The target is the small ribosomal subunit protein eS24 from a Micrarchaeota archaeon. Its site spans a stretch of β-sheet, the end of a neighbouring helix and the adjoining loops, and mixes hydrophobic side chains with lysines. The binder is a nanobody, numbered sequentially rather than by an antibody scheme. All structures and outcomes here are a model's predictions, unverified by experiment.

Target sequence: MEFKIIEKKENALLERTEVKAEISFSAATPSTKEMRDTIVQKLGCNPDLMVISKAEPRFGQKAMTVRAHIYKAPEQLKRVEEAHVLKSNGVGQQAPKEEAPAEEKKE

Starting nanobody: DVQLVESGGGLVQPGGSLRLSCAYSGSGYRINLMDWYRQAPGKERELVAGIDVQSTSDADSTNYADSVKGRFTISRDSAKNTVYLQMNSLKPEDTAVYYCNALASRYGLPYMYWGQGTQVTVSS

Predicted starting complex, target first:
Amino acid sequence: MEFKIIEKKENALLERTEVKAEISFSAATPSTKEMRDTIVQKLGCNPDLMVISKAEPRFGQKAMTVRAHIYKAPEQLKRVEEAHVLKSNGVGQQAPKEEAPAEEKKE
Amino acid sequence: DVQLVESGGGLVQPGGSLRLSCAYSGSGYRINLMDWYRQAPGKERELVAGIDVQSTSDADSTNYADSVKGRFTISRDSAKNTVYLQMNSLKPEDTAVYYCNALASRYGLPYMYWGQGTQVTVSS
């Protein structure tokens, strides 16, 4: 899986870094988790501070155009991003009671 | 902070060549992506070429704007903490201020830095 930056910019108003990239693959279309992991690795960012806001296949190619937003604080991410983006990126899966996954984690 | 210092700009005739350098430093930062951008008068800043400077197990991942493919080459010398842009077959349309850009991280937070820019002028 190759990762190529198309655009980068700082959005001071929303307090985030915005990245447009192309992800190229040779096999099956990567999952959202796989794309997130690649972006986190390439940018060295905290995965809890990054969301993929949009991912579109490129016609006739094994490639995706991906837009990612990287924040400096989790409260800003949760304030700005729409609920469907938060959900698709797994934000909020670690509720404080996630506490709740206590059964397994009590190990 | 990350520091970026460009050099190598100048005046050159059409068909000529220049090599730009961007020396980078940043104690406590992980430099992840290094890019060259350019901005011609009255135009928006555009990406010219980019390189992933972190993965040594993968070949350096590079990308180019369509307008410069086959003419420009981005490379790096990690021992000197320097990224290069070799510009061949220069055209008047390549006239612009060229900026080095770094996307870095520290403790998982993103930081973007710009150099001061270096002028490239392609004219007879």

The starting design is the first lead. Its D35 and D52 form salt bridges with target K8 and K42, respectively, while CDR3 reaches across target G44, N46, I70 and K72.

The first variant is R30W+N32F+Y111K. Binder R30 grazes target Q41 through G44, N32 hydrogen-bonds to the target L43 backbone, and Y111 rests against target K72. Per the model, the set probably impairs recognition severely, and no reliable complex emerges. Phenylalanine cannot supply the side-chain hydrogen bond and lysine may repel target K72, but neither effect is isolated.

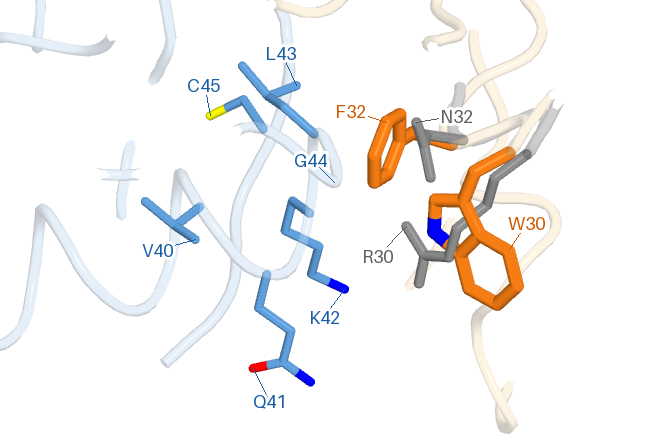
R30W and N32F overlaid on the earlier design's pose near target Q41 to G44, with old side chains gray, new ones orange and target residues blue. Dashes in these pictures mark polar contacts in a single prediction; only those that persist from model to model count as bonds in the text.

L109G+P110V+M112N alters CDR3, where L109 touches target K72, P110 meets target T17, I70 and K72, and M112 lies along target K8 to E10. It yields a binder predicted to grip far less firmly than the current lead. No binding mode is well defined, perhaps because two large hydrophobic side chains disappear together.

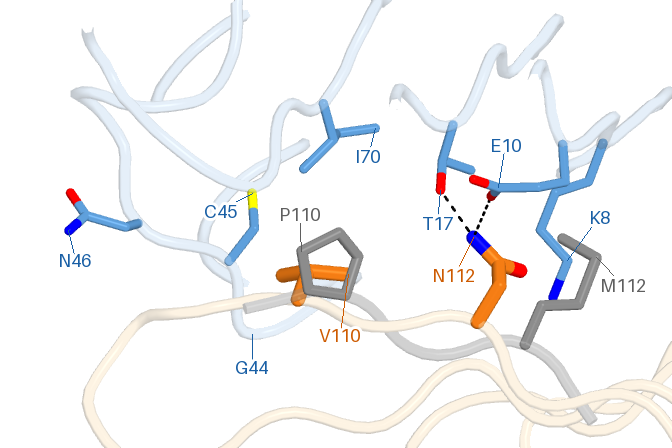
P110V and M112N with target K8, E10, T17 and I70.

G108N replaces a glycine whose backbone hydrogen-bonds to that of target N46. Modelled engagement of the target wanes. The bond survives and the asparagine adds packing against target C45 and N46, so the contacts do not explain the loss. The loop may need glycine's conformational freedom.

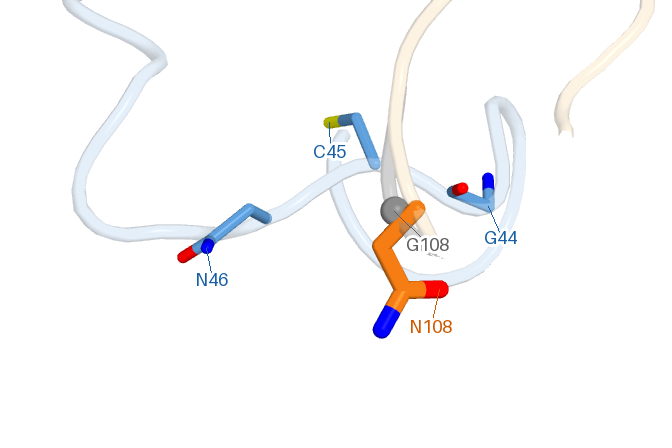
G108N beside target G44, C45 and N46.

In L33E+D58Y+P110V, L33 starts against target I5 and L43, D58 has no lasting contact, and P110 sits on target T17 and I70. Predicted affinity goes up sharply, and this variant becomes the current lead. V110 nestles among target L43, C45 and I70 and keeps the backbone bond to K72. E33 touches only target I5, Y58 stays off the interface, and binder S105 loses its hydrogen bond to target G44. The valine's hydrophobic fit is a plausible cause, although no mutation is tested alone and P110V also appears in the earlier, poorly faring CDR3 set.

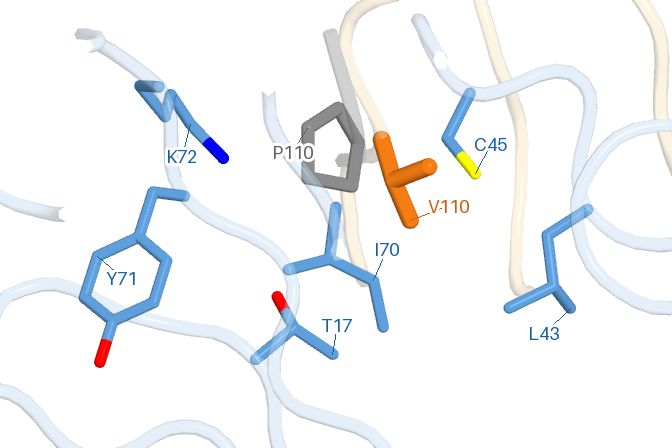
P110V among target T17, L43, C45, I70 and K72.

D35Y+D52N+Y111M replaces the aspartates paired with target K8 and K42, along with the tyrosine on target K72. If tested, it should come out far behind the current lead. The model finds no convincing arrangement, plausibly because both salt bridges are removed at once.

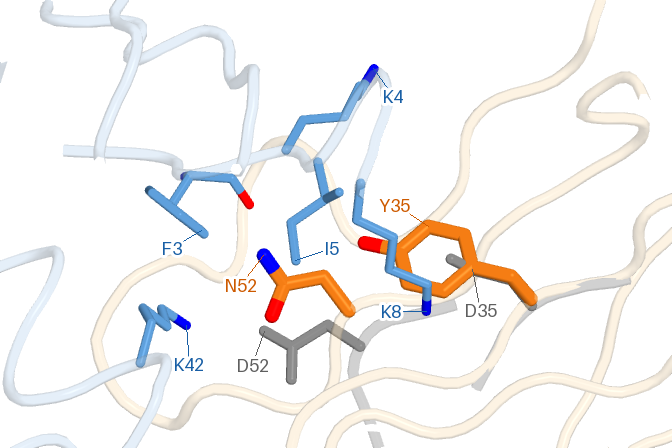
D35Y and D52N superimposed on the earlier design's pose, near target K8 and K42.

S105D changes a serine lying against target G44. The model suggests that it greatly impairs recognition, leaving no dependable complex. A carboxylate pressed against this backbone would probably shed water without finding a compensating charge.

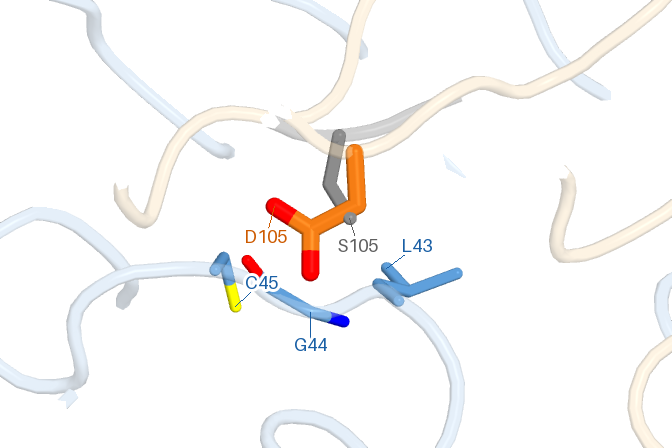
S105D laid onto the earlier design's pose beside target L43, G44 and C45.

D52E lengthens the side chain that pairs with target K42. The resulting binder is expected to grip much less firmly, and its placement is uncertain. Since the charge is conserved, the extra methylene probably fits poorly.

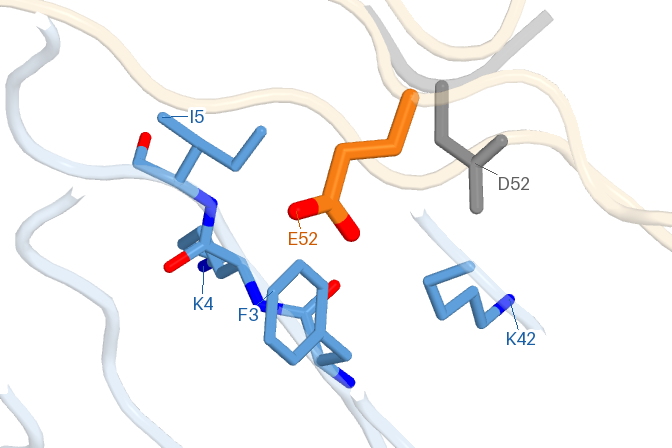
D52E overlaid on the earlier design's pose near target F3, I5 and K42.

D52Y puts an aromatic ring in place of the same partner of target K42. Predicted engagement falls steeply, again without a settled complex. Tyrosine forfeits the salt bridge and may be too bulky for the space.

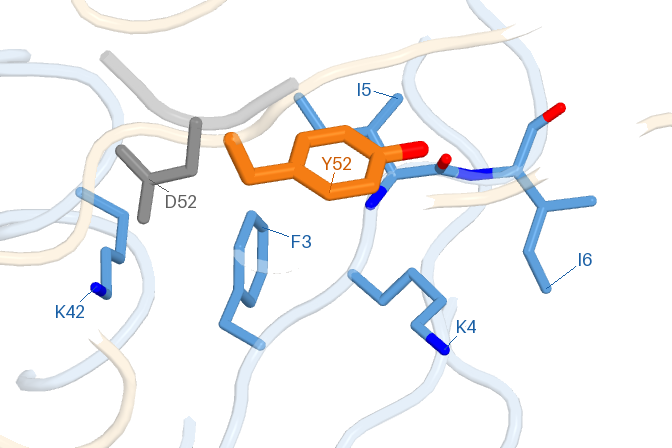
D52Y superimposed on the earlier design's pose near target F3, I5 and K42.

E33F replaces a glutamate that touches only target I5. Predicted affinity goes up, and the mutation joins the current lead. The ring contacts target F3, I5, K42 and L43, although binder N32 stops packing against L43. This largely nonpolar patch between strand and helix appears to suit a broad hydrophobic ring better than a charge.

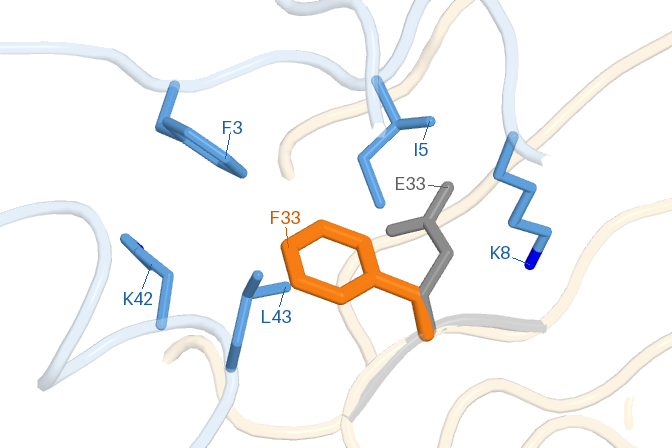
E33F with target F3, I5, K42 and L43.

F33G strips that ring from target F3, I5, K42 and L43. In a test, it should finish well behind the current lead. Glycine only brushes target K8, and the nanobody shifts, losing the D52 salt bridge and the framework contacts of L47 with target I6 and N63 with target I5. The side chain at 33 thus seems to help seat the whole binder.

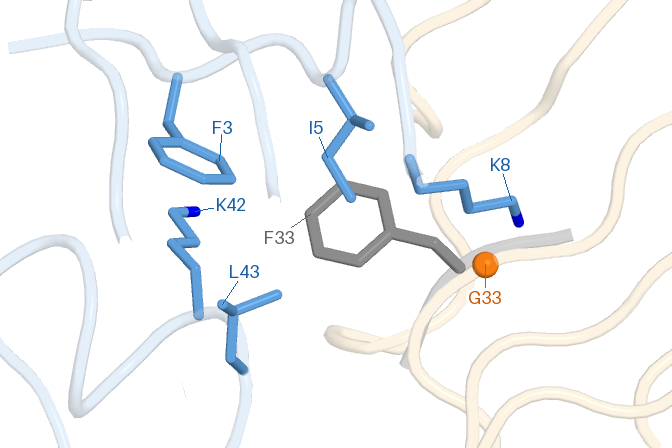
F33G with target F3, I5, K8, K42 and L43.

S105M enlarges the serine against target G44. Per the model, it probably weakens recognition. Methionine still touches G44, but binder R30 loses a hydrogen bond to the target Q41 backbone, and V110 loses contact with target L43. The longer chain may push neighbouring parts of the interface apart.

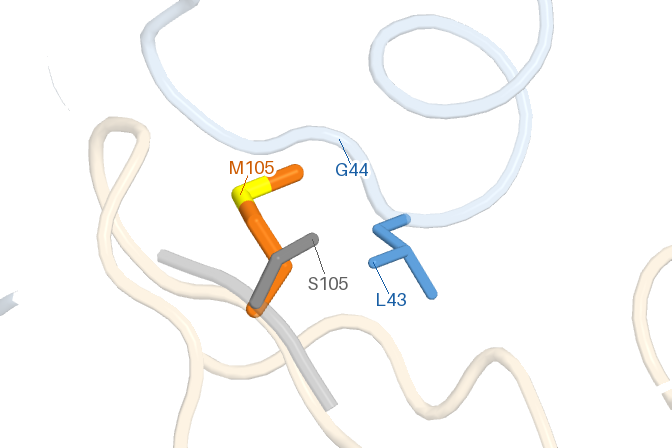
S105M beside target L43 and G44.

F33R+L103I+V110Y changes the ring on the target F3/I5 patch, the leucine on target K8, and the valine among target L43, C45 and I70. It yields a far looser predicted grip, with no trustworthy complex. A positive charge near target K42 or crowding at binder position 110 could each contribute.

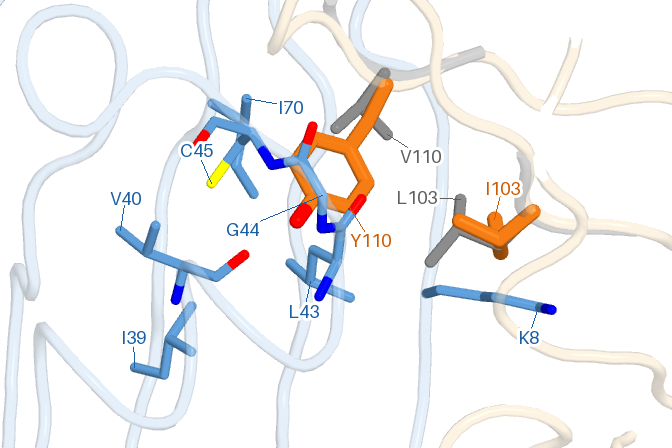
V110Y and L103I laid onto the earlier design's pose near target K8, L43, C45 and I70.

R30Y+F33M+L109P alters the arginine bonded to the target Q41 backbone, the ring on the nonpolar patch, and the leucine on target K72. Computed engagement wanes markedly. Y30 keeps the bond, P109 adds target L49, and M33 retains much of the patch but misses target L43. Binder N32 switches its hydrogen bond from target L43 to K42, and N63 loses its bond to target I5. The new contacts apparently fail to offset this rearrangement.

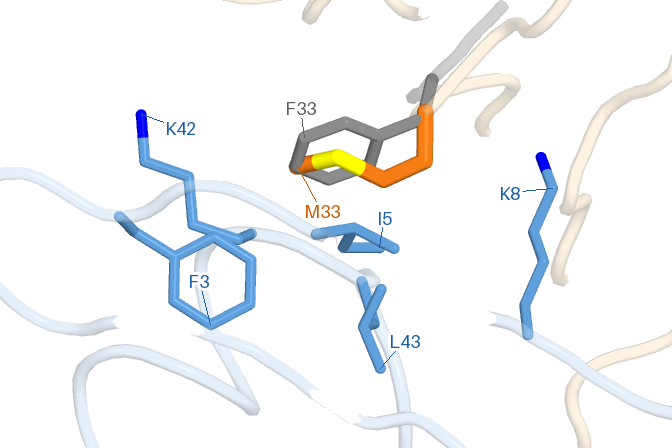
F33M with target F3, I5, K8, K42 and L43.

In Q54S+L103W+M112D, Q54 has no persistent contact, L103 leans on target K8, and M112 follows target K8 to E10. Predicted affinity drops sharply. W103 spreads over target I5, K8, T17, V19 and L43, D112 pairs with K8, and S54 skims target K42. However, binder D35 stops packing on K8, and the framework loses its L47 contact and N63 hydrogen bond. The tryptophan may wedge the binder off the strand, though it is not tested alone.

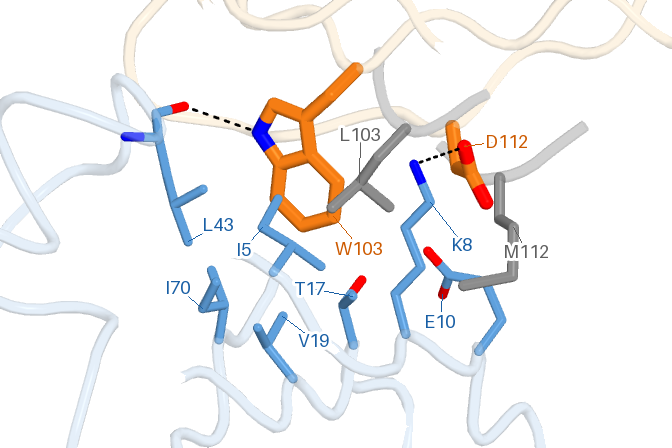
L103W and M112D with target I5, K8, E10, T17, V19 and L43.

D52L exchanges the aspartate bridging to target K42 for a nonpolar residue of similar shape. If tested, it should trail the current lead. Leucine packs against K42 but cannot pair with its charge. The penalty is milder than those of glutamate and tyrosine on the previous lead, suggesting that compactness matters alongside charge.

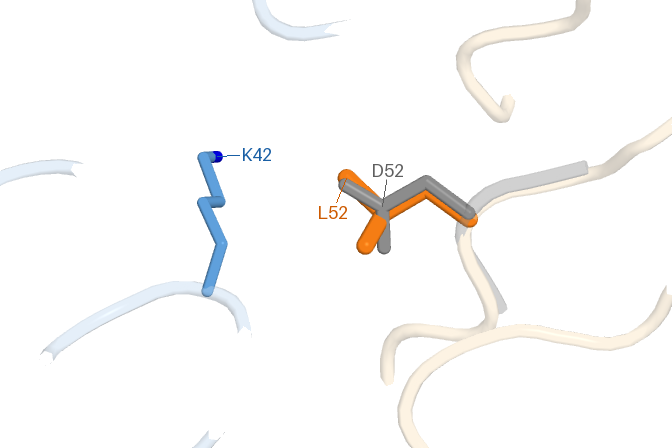
D52L against target K42.

R30K+F33L+Y111W conservatively changes the residues on target Q41, the nonpolar patch and K72. According to the model, it probably damages recognition badly. W111 still meets target K72, but K30 makes no stable contact, L33 reaches only target I5, and binder N32 loses its bond to target L43. A thinner hold on the helix end is a likely cause.

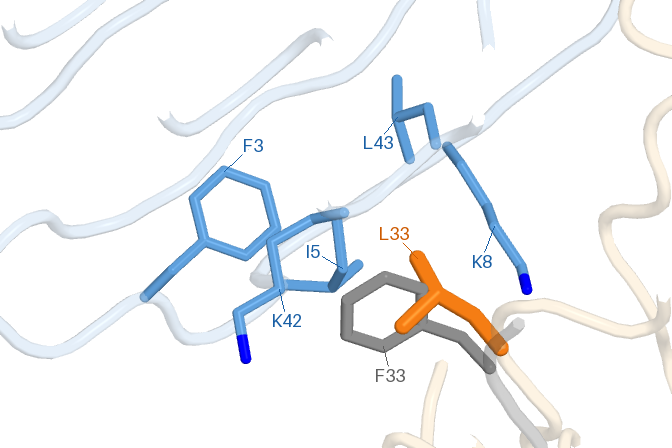
F33L with target F3, I5, K42 and L43.

F33I+L103T+S105A trims the side chains on the nonpolar patch, target K8 and target G44. This binder is predicted to grip less firmly than the current lead. T103 hydrogen-bonds to K8 and A105 stays on G44, but I33 contacts only target I5, and binder R30 loses its bond to target Q41. Reduced coverage of the patch may contribute.

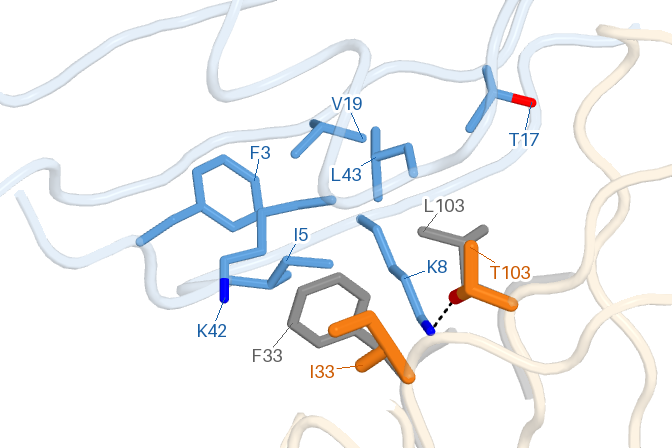
F33I and L103T with target F3, I5, K8, K42 and L43.

The best design overall is the E33F variant, which differs from the start by L33F+D58Y+P110V and is predicted to bind far better.

Final nanobody: DVQLVESGGGLVQPGGSLRLSCAYSGSGYRINFMDWYRQAPGKERELVAGIDVQSTSYADSTNYADSVKGRFTISRDSAKNTVYLQMNSLKPEDTAVYYCNALASRYGLVYMYWGQGTQVTVSS

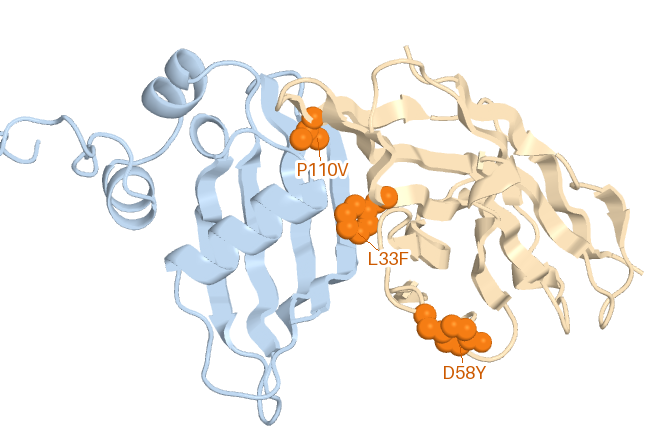
The final complex, with the target pale blue, the binder pale orange and side chains that differ from the start as orange spheres.

The predictions favor a binder with phenylalanine at 33, covering target F3, I5, K42 and L43, and a short acid, aspartate, at 52, facing target K42. They also favor glycine at 108 and small, neutral serine at 105, where CDR3 runs along the target backbone. With less certainty, since these positions change only in combination, they support a compact hydrophobe at 110 and keeping D35, L103 and M112 around target K8 and R30 and N32 at the helix end. They give no clear role to Y58. They argue against shrinking 33, lengthening or neutralizing 52, putting an acid or bulk at 105, and adding local contacts at the expense of the framework's hold on target I5 and I6.